# Minibinder mutations against an LprI family lysozyme inhibitor

An aspartate on a helix of the target, with arginines from the starting binder converging on it, is the landmark of this site. The target is a lysozyme inhibitor LprI family protein from the Rhizobium/Agrobacterium group, possibly one domain of it, and the binder is a helical miniprotein of 66 residues. All structures and outcomes here are computed predictions, and none has been tested experimentally.

Target sequence: MKRALPAAAGFVLLGFSLPTGAAAQQPVFNCDNPEQQQAMNYCAGVAYGRADRELNRVYRQAMAWAREQDADWQDTDEGKVGAVTALKKAQRGWIDYRDGQCDAYGFQARGGSMEPQLVADCMTDLTKKRTEELHALFEDKGR

Starting binder: DAVERLIEFLSEVFGASVEEVQASLERYVARQRAAGFDITPETAAELPSRFQIQFGREQQRRRAEE

A model of the two together, with the target as the first chain:
Amino acid sequence: MKRALPAAAGFVLLGFSLPTGAAAQQPVFNCDNPEQQQAMNYCAGVAYGRADRELNRVYRQAMAWAREQDADWQDTDEGKVGAVTALKKAQRGWIDYRDGQCDAYGFQARGGSMEPQLVADCMTDLTKKRTEELHALFEDKGR
Amino acid sequence: DAVERLIEFLSEVFGASVEEVQASLERYVARQRAAGFDITPETAAELPSRFQIQFGREQQRRRAEE
């Protein structure tokens, strides 16, 4: 409600085209078929952001599973590393790996305008693969 | 405003508040200027793609600590 459009006002505005004055001409690129390097860089970042959001959703599920494991074993696992601690360690190590690998990958275009696209493409690919790895921790086994 | 649209977009995509995105962007711009990079219309056009990567990295590291 605060800075979000009021539901009624939002419907009315959607029913009447939103104002798109001259100040709204800054490039929000159409990502269906980008043809400039600037647009390709922006759209690669869009794809990365979407992959990151899905990873975050799945990571929360994996953490919920890890907490259940720790609760199930708390009476017999005294002093041992629990699932939550192990998962956090794995995720931090994976983030360091992803960021370093993608910075190195982007060096193929260092000095040119394509570097952000290569970094973002790499980040997207590794993030999607990590999401699959996290699913495997609790999918089917935790059910 | 293109900057405002970028902030709102990243807020939606990364699930962070508009205030958090704006604060991160201000820190990013300040660091670029401190490193001697002028923000001109030409370099400003590349800022959205580079900031998206930096912001996503900040968010992911923060989540991994929670």

The aspartate is the target's D99. Binder helix 4 runs past it and along much of the site, while helix 1 rests near the target's V46 and G49. Every mutation is in the binder, and each mutant is built from and compared with the baseline, the best design up to that point.

## 1. E8→A, V13→L, E65→D

In helix 1, E8 has no steady contact and V13 rests on the target's G49. E65, ending helix 4, grazes the target's K88 and R92. The mutant is predicted to associate more readily than the starting design and becomes the baseline.

The binder shifts. L13 keeps the G49 contact and adds a backbone hydrogen bond to target R53, while A8 only brushes the target. D65 forms a salt bridge with R92 and takes over a backbone hydrogen bond to K88 from binder E66. Firmer anchoring at both spots may help, though no mutation can be credited alone.

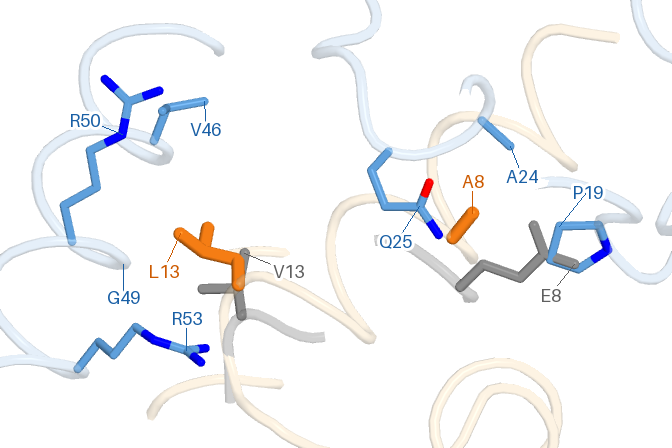
V13→L and E8→A near target A24, Q25, G49 and R53, with old side chains gray, new ones orange and target residues blue. Each close-up shows one of several predicted models, with close polar atoms joined by dashes; the description keeps to bonds found in a majority of the models.

## 2. L13→F, R63→T

L13 contacts the target's G49 and R53. R63, in helix 4, pairs with target D52 and lies against N56. The pair is predicted to be affinity-reducing and is dropped.

F13 spreads over target G49, R50 and R53, and T63 keeps only N56. As the binder moves, its F14 leaves target Y48 and its E12 loses a hydrogen bond to R53. The ring may be too bulky, or threonine too short to offer much.

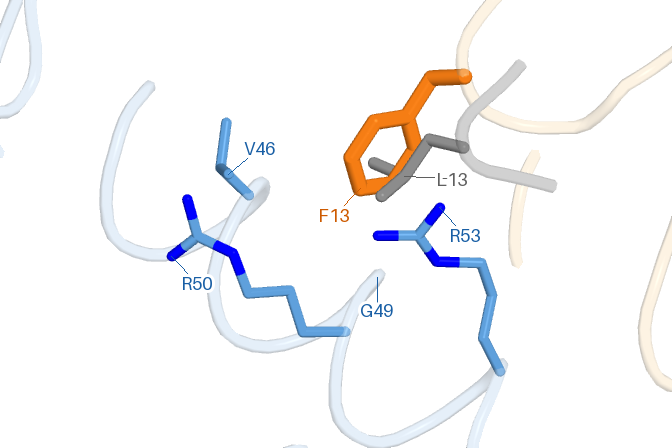
L13→F beside target V46, G49, R50 and R53.

## 3. L13→Q, R57→N

L13 covers the target's G49. R57, midway along helix 4, forms salt bridges with target D99 and D103 and leans on M123. After these mutations, the predicted affinity is far lower, and the baseline stays.

No reliable bound arrangement emerges. Asparagine has neither the charge nor the reach of arginine, which is a likely cause, although a polar residue at position 13 may also contribute.

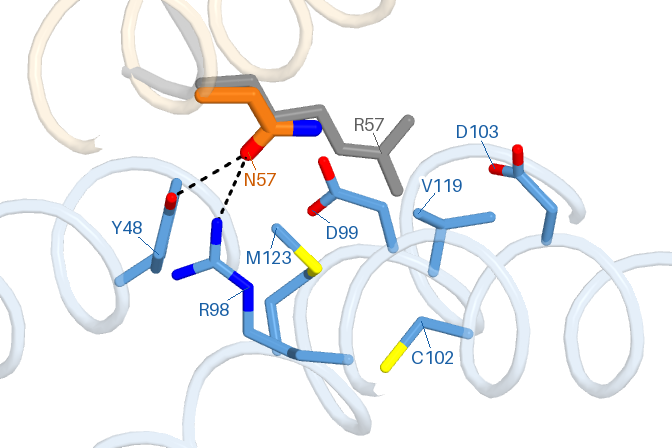
R57→N among target D99, D103 and M123.

## 4. E46→L, Q54→E

E46, in helix 3, hydrogen-bonds to the target's N41, and Q54, in helix 4, has no lasting contact. This mutant is expected to associate much more readily than the baseline, and it takes that role.

L46 only skims target V28 and F29, and E54 remains out of contact. The binder resettles, however, bringing its L47 onto target Q38 and its L13 onto target V46. Better seating may be the benefit, since the mutated residues' own contacts do not explain so large a change.

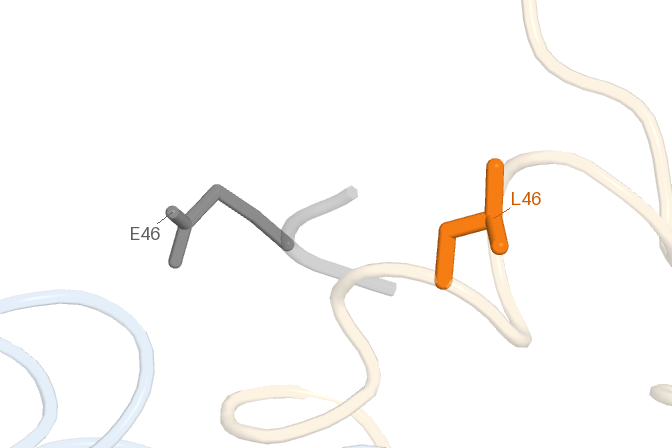
E46→L with the old binder laid onto the new pose and no target residue near enough to draw.

## 5. S49→R, D65→E

S49, early in helix 4, sits against the target's N41, and D65 holds target K88 and R92. The prediction marks these mutations as strongly affinity-reducing, and neither is kept.

R49 extends to target Y42 and P116, while E65 keeps the R92 salt bridge but loses K88. Binder L47 comes away from target Q38, and binder P48 and Q52 from Y42. The long arginine probably wedges this end out of place.

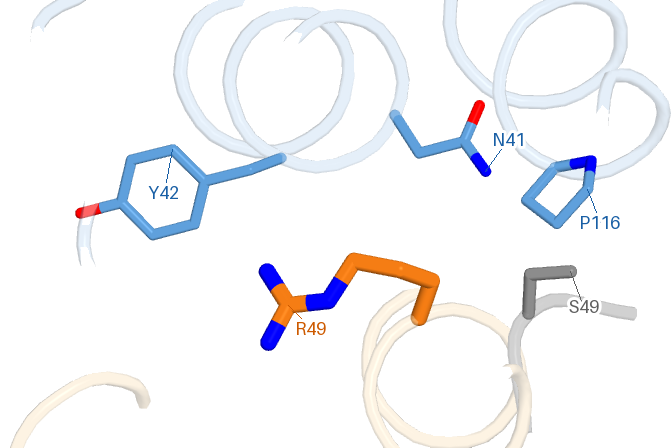
S49→R beside target N41, Y42 and P116.

## 6. E19→D, Q52→Y, I53→L

E19, in helix 2, makes no steady contact. In helix 4, Q52 lies on the target's Y42 and G45 and hydrogen-bonds to the Y42 backbone, while I53 covers target P116, V119 and A120. With these mutations, the computed affinity is much lower, so the baseline stands.

D19 stays clear of the target. Y52 keeps the packing without the hydrogen bond, and L53 trades P116 for target Y48. The shift also brings binder R63 close to the like-charged target R60. The helix 4 mutations are the likelier culprits, as both reshape closely fitted side chains.

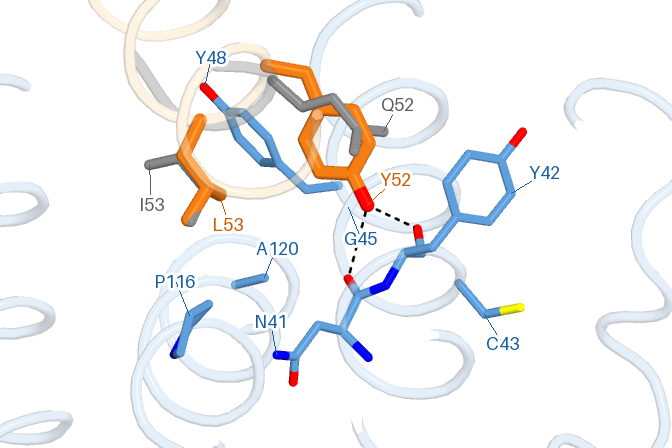
Q52→Y and I53→L near target Y42, G45, Y48, P116 and A120, with the old binder laid onto the new pose.

## 7. P48→T, A64→V

At opposite ends of helix 4, P48 rests on the target's V28 and Y42, and A64 touches target Q91 and hydrogen-bonds through its backbone to target Y59. The mutant is predicted to associate less readily than the baseline and is set aside.

V64 preserves the alanine's contacts, but T48 has no steady partner, and binder L47, S49 and Q52 slip from target Q38, N41 and Y42. This points toward the loss of proline, whose ring plausibly both fits the surface and shapes the start of the helix.

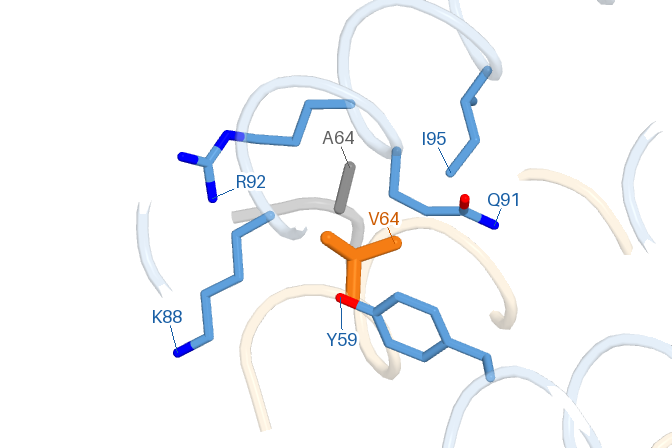
A64→V among target Y59, Q91 and I95.

## 8. F14→L

F14, in helix 1, lies across the target's Y48, G49 and D52. The mutation is computed to be affinity-reducing, so phenylalanine stays.

L14 still meets G49 and D52 but misses Y48, and binder L13 loses target V46. A glycine leaves a flat opening on a helix, which a phenyl ring seems to cover better than leucine does.

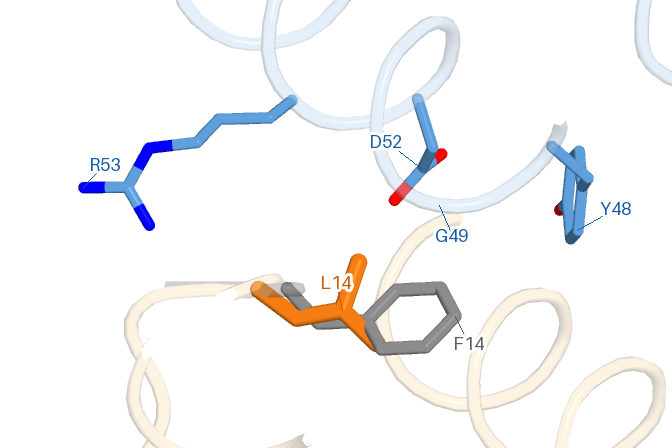
F14→L against target Y48, G49 and D52.

## 9. F14→Y, A45→I

F14 spans the target's Y48, G49 and D52, while A45, in helix 3, just brushes target V28. After the two mutations, the modelled affinity is far lower, and both are discarded.

Y14 loses Y48, and I45 finds no steady contact. Binder E12, L13 and L47 also lose contacts as the pose moves. The added hydroxyl may not fit where the ring sat, but isoleucine could also be disturbing helix 3.

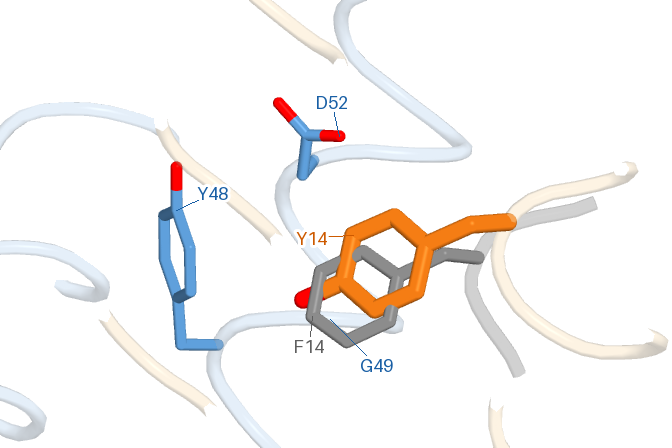
F14→Y near target Y48, G49 and D52, with the old binder laid onto the new pose.

## 10. R63→L

R63 forms a salt bridge with the target's D52 and lies against N56. The mutant is expected to associate more readily than the baseline and replaces it.

L63 gives up the salt bridge and nestles against target N56, Y59 and R60, while binder Q59 gains a hydrogen bond to N56. Nonpolar packing seems worth more here than a charge pair, and leucine also avoids placing a positive charge near R60. The threonine in mutant 2 lost the same bridge without gaining this packing.

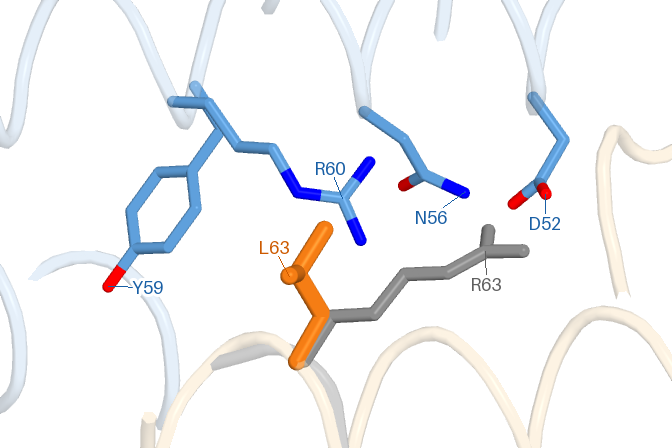
R63→L among target D52, N56, Y59 and R60.

## 11. F14→Q, R50→L, D65→N

F14 covers the target's Y48, G49 and D52. Binder R50, in helix 4, grazes target E115, P116 and V119, and D65 holds target K88 and R92. The set is predicted to be strongly affinity-reducing and is not kept.

Q14 makes only a hydrogen bond to the G49 backbone, L50 settles on P116, and N65 scarcely reaches R92. Losing both the ring's packing and the aspartate's charge probably outweighs the new contacts, though the effects cannot be separated.

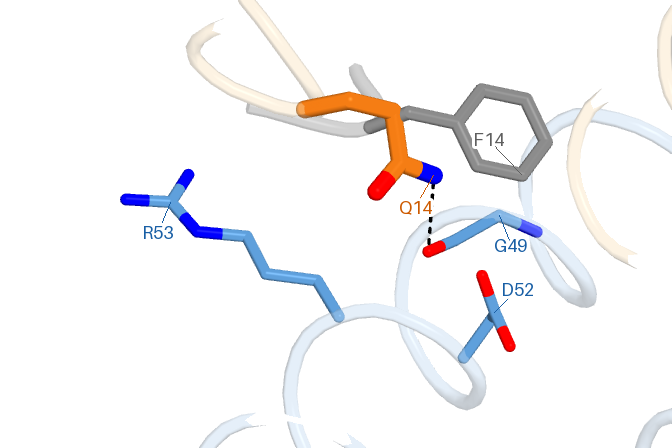
F14→Q near target G49, D52 and R53, with the old binder laid onto the new pose.

## 12. A64→G

A64 touches the target's Q91, and its backbone hydrogen-bonds to target Y59. After this mutation, the predicted affinity is much lower, so alanine stays.

G64 loses both interactions and only skims target Y59, K88 and R92. Glycine removes the methyl group and favors helices poorly, so it likely loosens the end of helix 4.

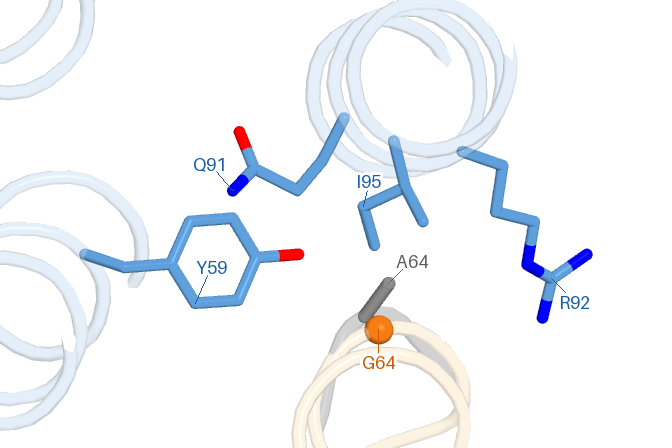
A64→G beside target Y59, Q91 and R92.

## 13. F9→L, Q22→E, R50→M

F9, in helix 1, rests on the target's P27 and V46. Q22, in helix 2, has no steady contact, and binder R50 lightly touches the area around target P116. The mutant is computed to associate far less readily than the baseline, which remains.

L9 moves to target Y42, M50 lies on P116, and E22 stays out of contact. Binder Q59 loses its hydrogen bond to target N56. Leaving the nonpolar P27 and V46 patch is a plausible cause, but this mutant does not isolate it.

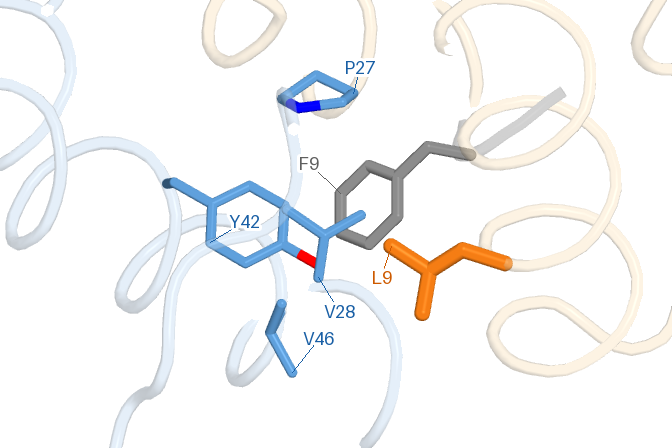
F9→L among target P27, V28, Y42 and V46.

## 14. G56→Q, R57→M, L63→N

All three lie in helix 4. G56 grazes the target's Y48 and D52, R57 pairs with target D99 and D103, and L63 sits on target N56, Y59 and R60. Together the mutations are predicted to be sharply affinity-reducing, and they are dropped.

The complex has no dependable pose. Methionine offers length without charge, glutamine adds bulk where there was none, and asparagine replaces a nonpolar contact. Any of these could be responsible.

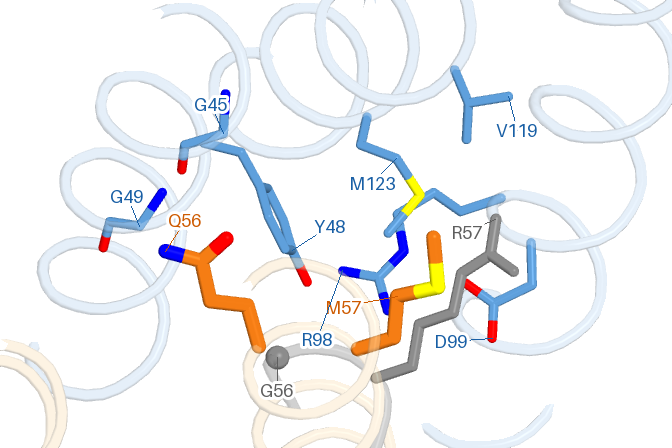
R57→M and G56→Q near target Y48, D99 and M123, with the mutant laid onto the earlier design's pose.

## 15. L13→I, L46→M, R57→E

L13 lies on the target's V46, G49 and R50. L46 skims target V28 and F29, and R57 bridges target D99 and D103. With these mutations, the expected affinity is far lower, and the baseline holds.

The binder finds no well-defined position on the target. The other two changes are fairly conservative, so suspicion falls on E57, whose negative charge would face the aspartates.

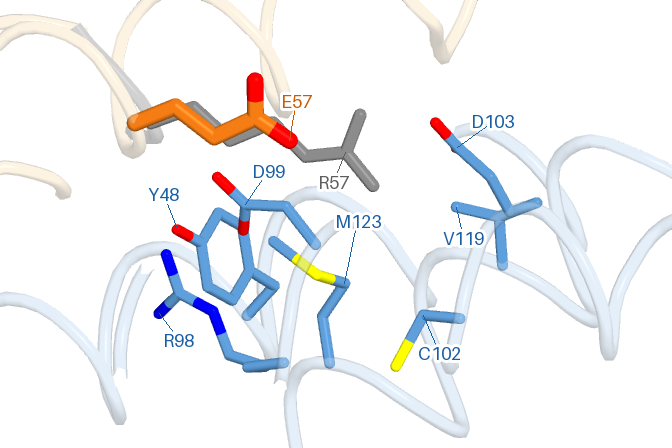
R57→E among target D99, D103 and M123.

## 16. F9→L

Here F9, which covers the target's P27 and V46, is mutated alone. The mutant is predicted to associate much less readily than the baseline, so phenylalanine is retained.

L9 makes only glancing contact with target V28 and Y42, and binder Q59 again loses target N56. This mutation is enough to account for the result of mutant 13. Leucine apparently lacks the reach and flat face needed to span the patch.

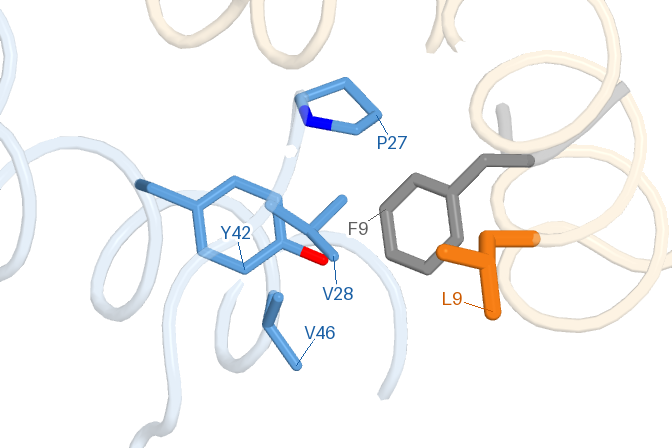
F9→L on its own, near target P27, V28, Y42 and V46.

## 17. L46→V

L46 makes only light contact with the target's V28 and F29. The mutation is modelled as strongly affinity-reducing, and leucine stays.

V46 of the binder lands on target S113 and P116 instead. In the shifted pose, binder L47, P48 and S49 lose target Q38, Y42 and N41. Position 46 therefore seems to set how its neighbors sit, and valine's shorter, branched side chain may alter the turn into helix 4.

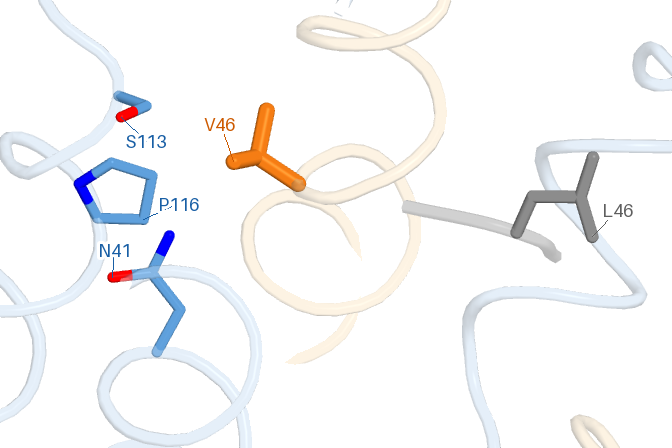
L46→V near target N41, S113 and P116, with the old binder laid onto the new pose.

## 18. R57→H, E66→Q

R57 pairs with the target's D99 and D103 and leans on M123, while the terminal E66 just brushes target K88. After these mutations, the computed affinity is far lower, and neither is carried forward.

Again no credible pose is found. Histidine is shorter than arginine and mostly neutral, so it probably cannot hold the aspartates. Every replacement of R57 has ended this way, although each came with other mutations.

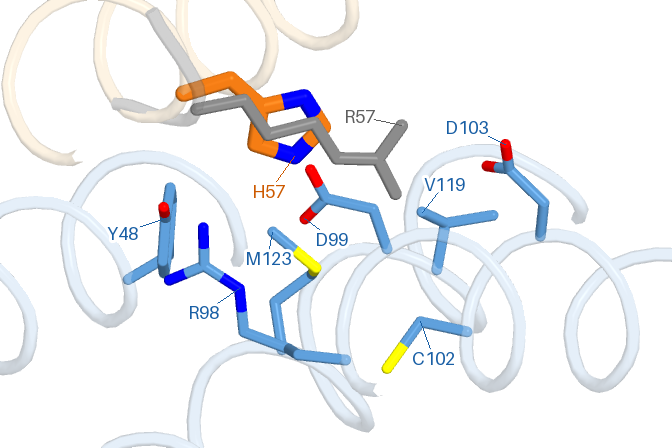
R57→H among target D99, D103 and M123.

## 19. G56→A

G56 lightly touches the target's Y48 and D52. The mutant is predicted to associate far less readily than the baseline, so glycine stays.

A single added methyl group leaves the complex without a convincing pose. Helix 4 probably passes so close to the target here that no side chain fits, which would also suffice to explain mutant 14.

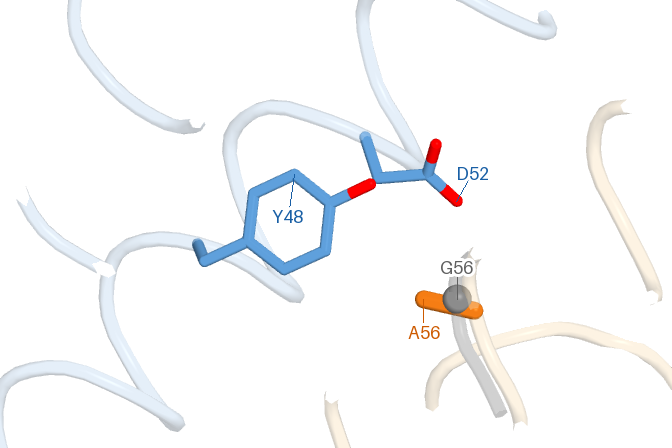
G56→A beside target Y48 and D52.

## The final design

The best design overall is mutant 10, carrying E8→A, V13→L, E46→L, Q54→E, R63→L and E65→D. It is predicted to bind far better than the starting design, with a confidently modelled interface.

Final binder: DAVERLIAFLSELFGASVEEVQASLERYVARQRAAGFDITPETAALLPSRFQIEFGREQQRRLADE

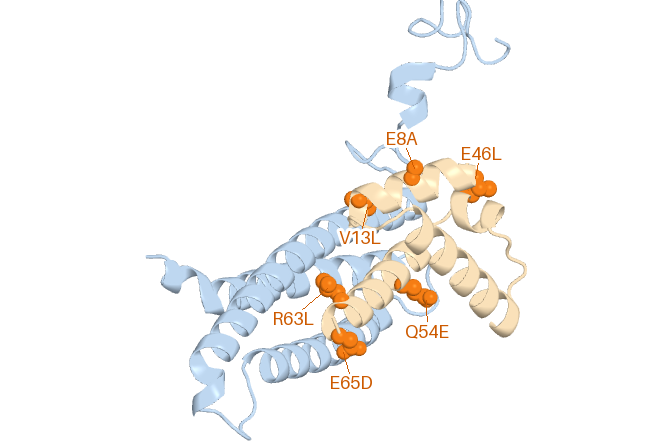
The whole final complex, with the target pale blue, the binder pale orange and side chains that differ from the start as orange spheres.

## What this target wants from a binder

The predictions favor a closely seated helix 4, with glycine at binder position 56 and arginine at 57 facing target D99 and D103. Binder R61, never mutated, adds salt bridges to target D96 and D99. Toward the helix's end, they favor leucine at 63 against target Y59, alanine at 64 against Q91, and aspartate at 65 beside K88 and R92.

In helix 1, the favored residues are phenylalanine at 9 over target P27 and V46, leucine at 13 over G49, and phenylalanine at 14 reaching Y48. Leucine at 46 appears to seat the start of helix 4, where binder P48, S49, Q52 and I53 fit the surface around target N41, Y42 and P116, though those four were only changed in combinations.

Single mutations argue against even alanine at 56, leucine at 9 or 14, valine at 46 and glycine at 64. Combined mutations also warn against removing the charge at 57 or adding bulk at 49 and 52. A light contact does not make a position free to change, and a salt bridge can be worth trading for better packing, as the predictions suggest at 63.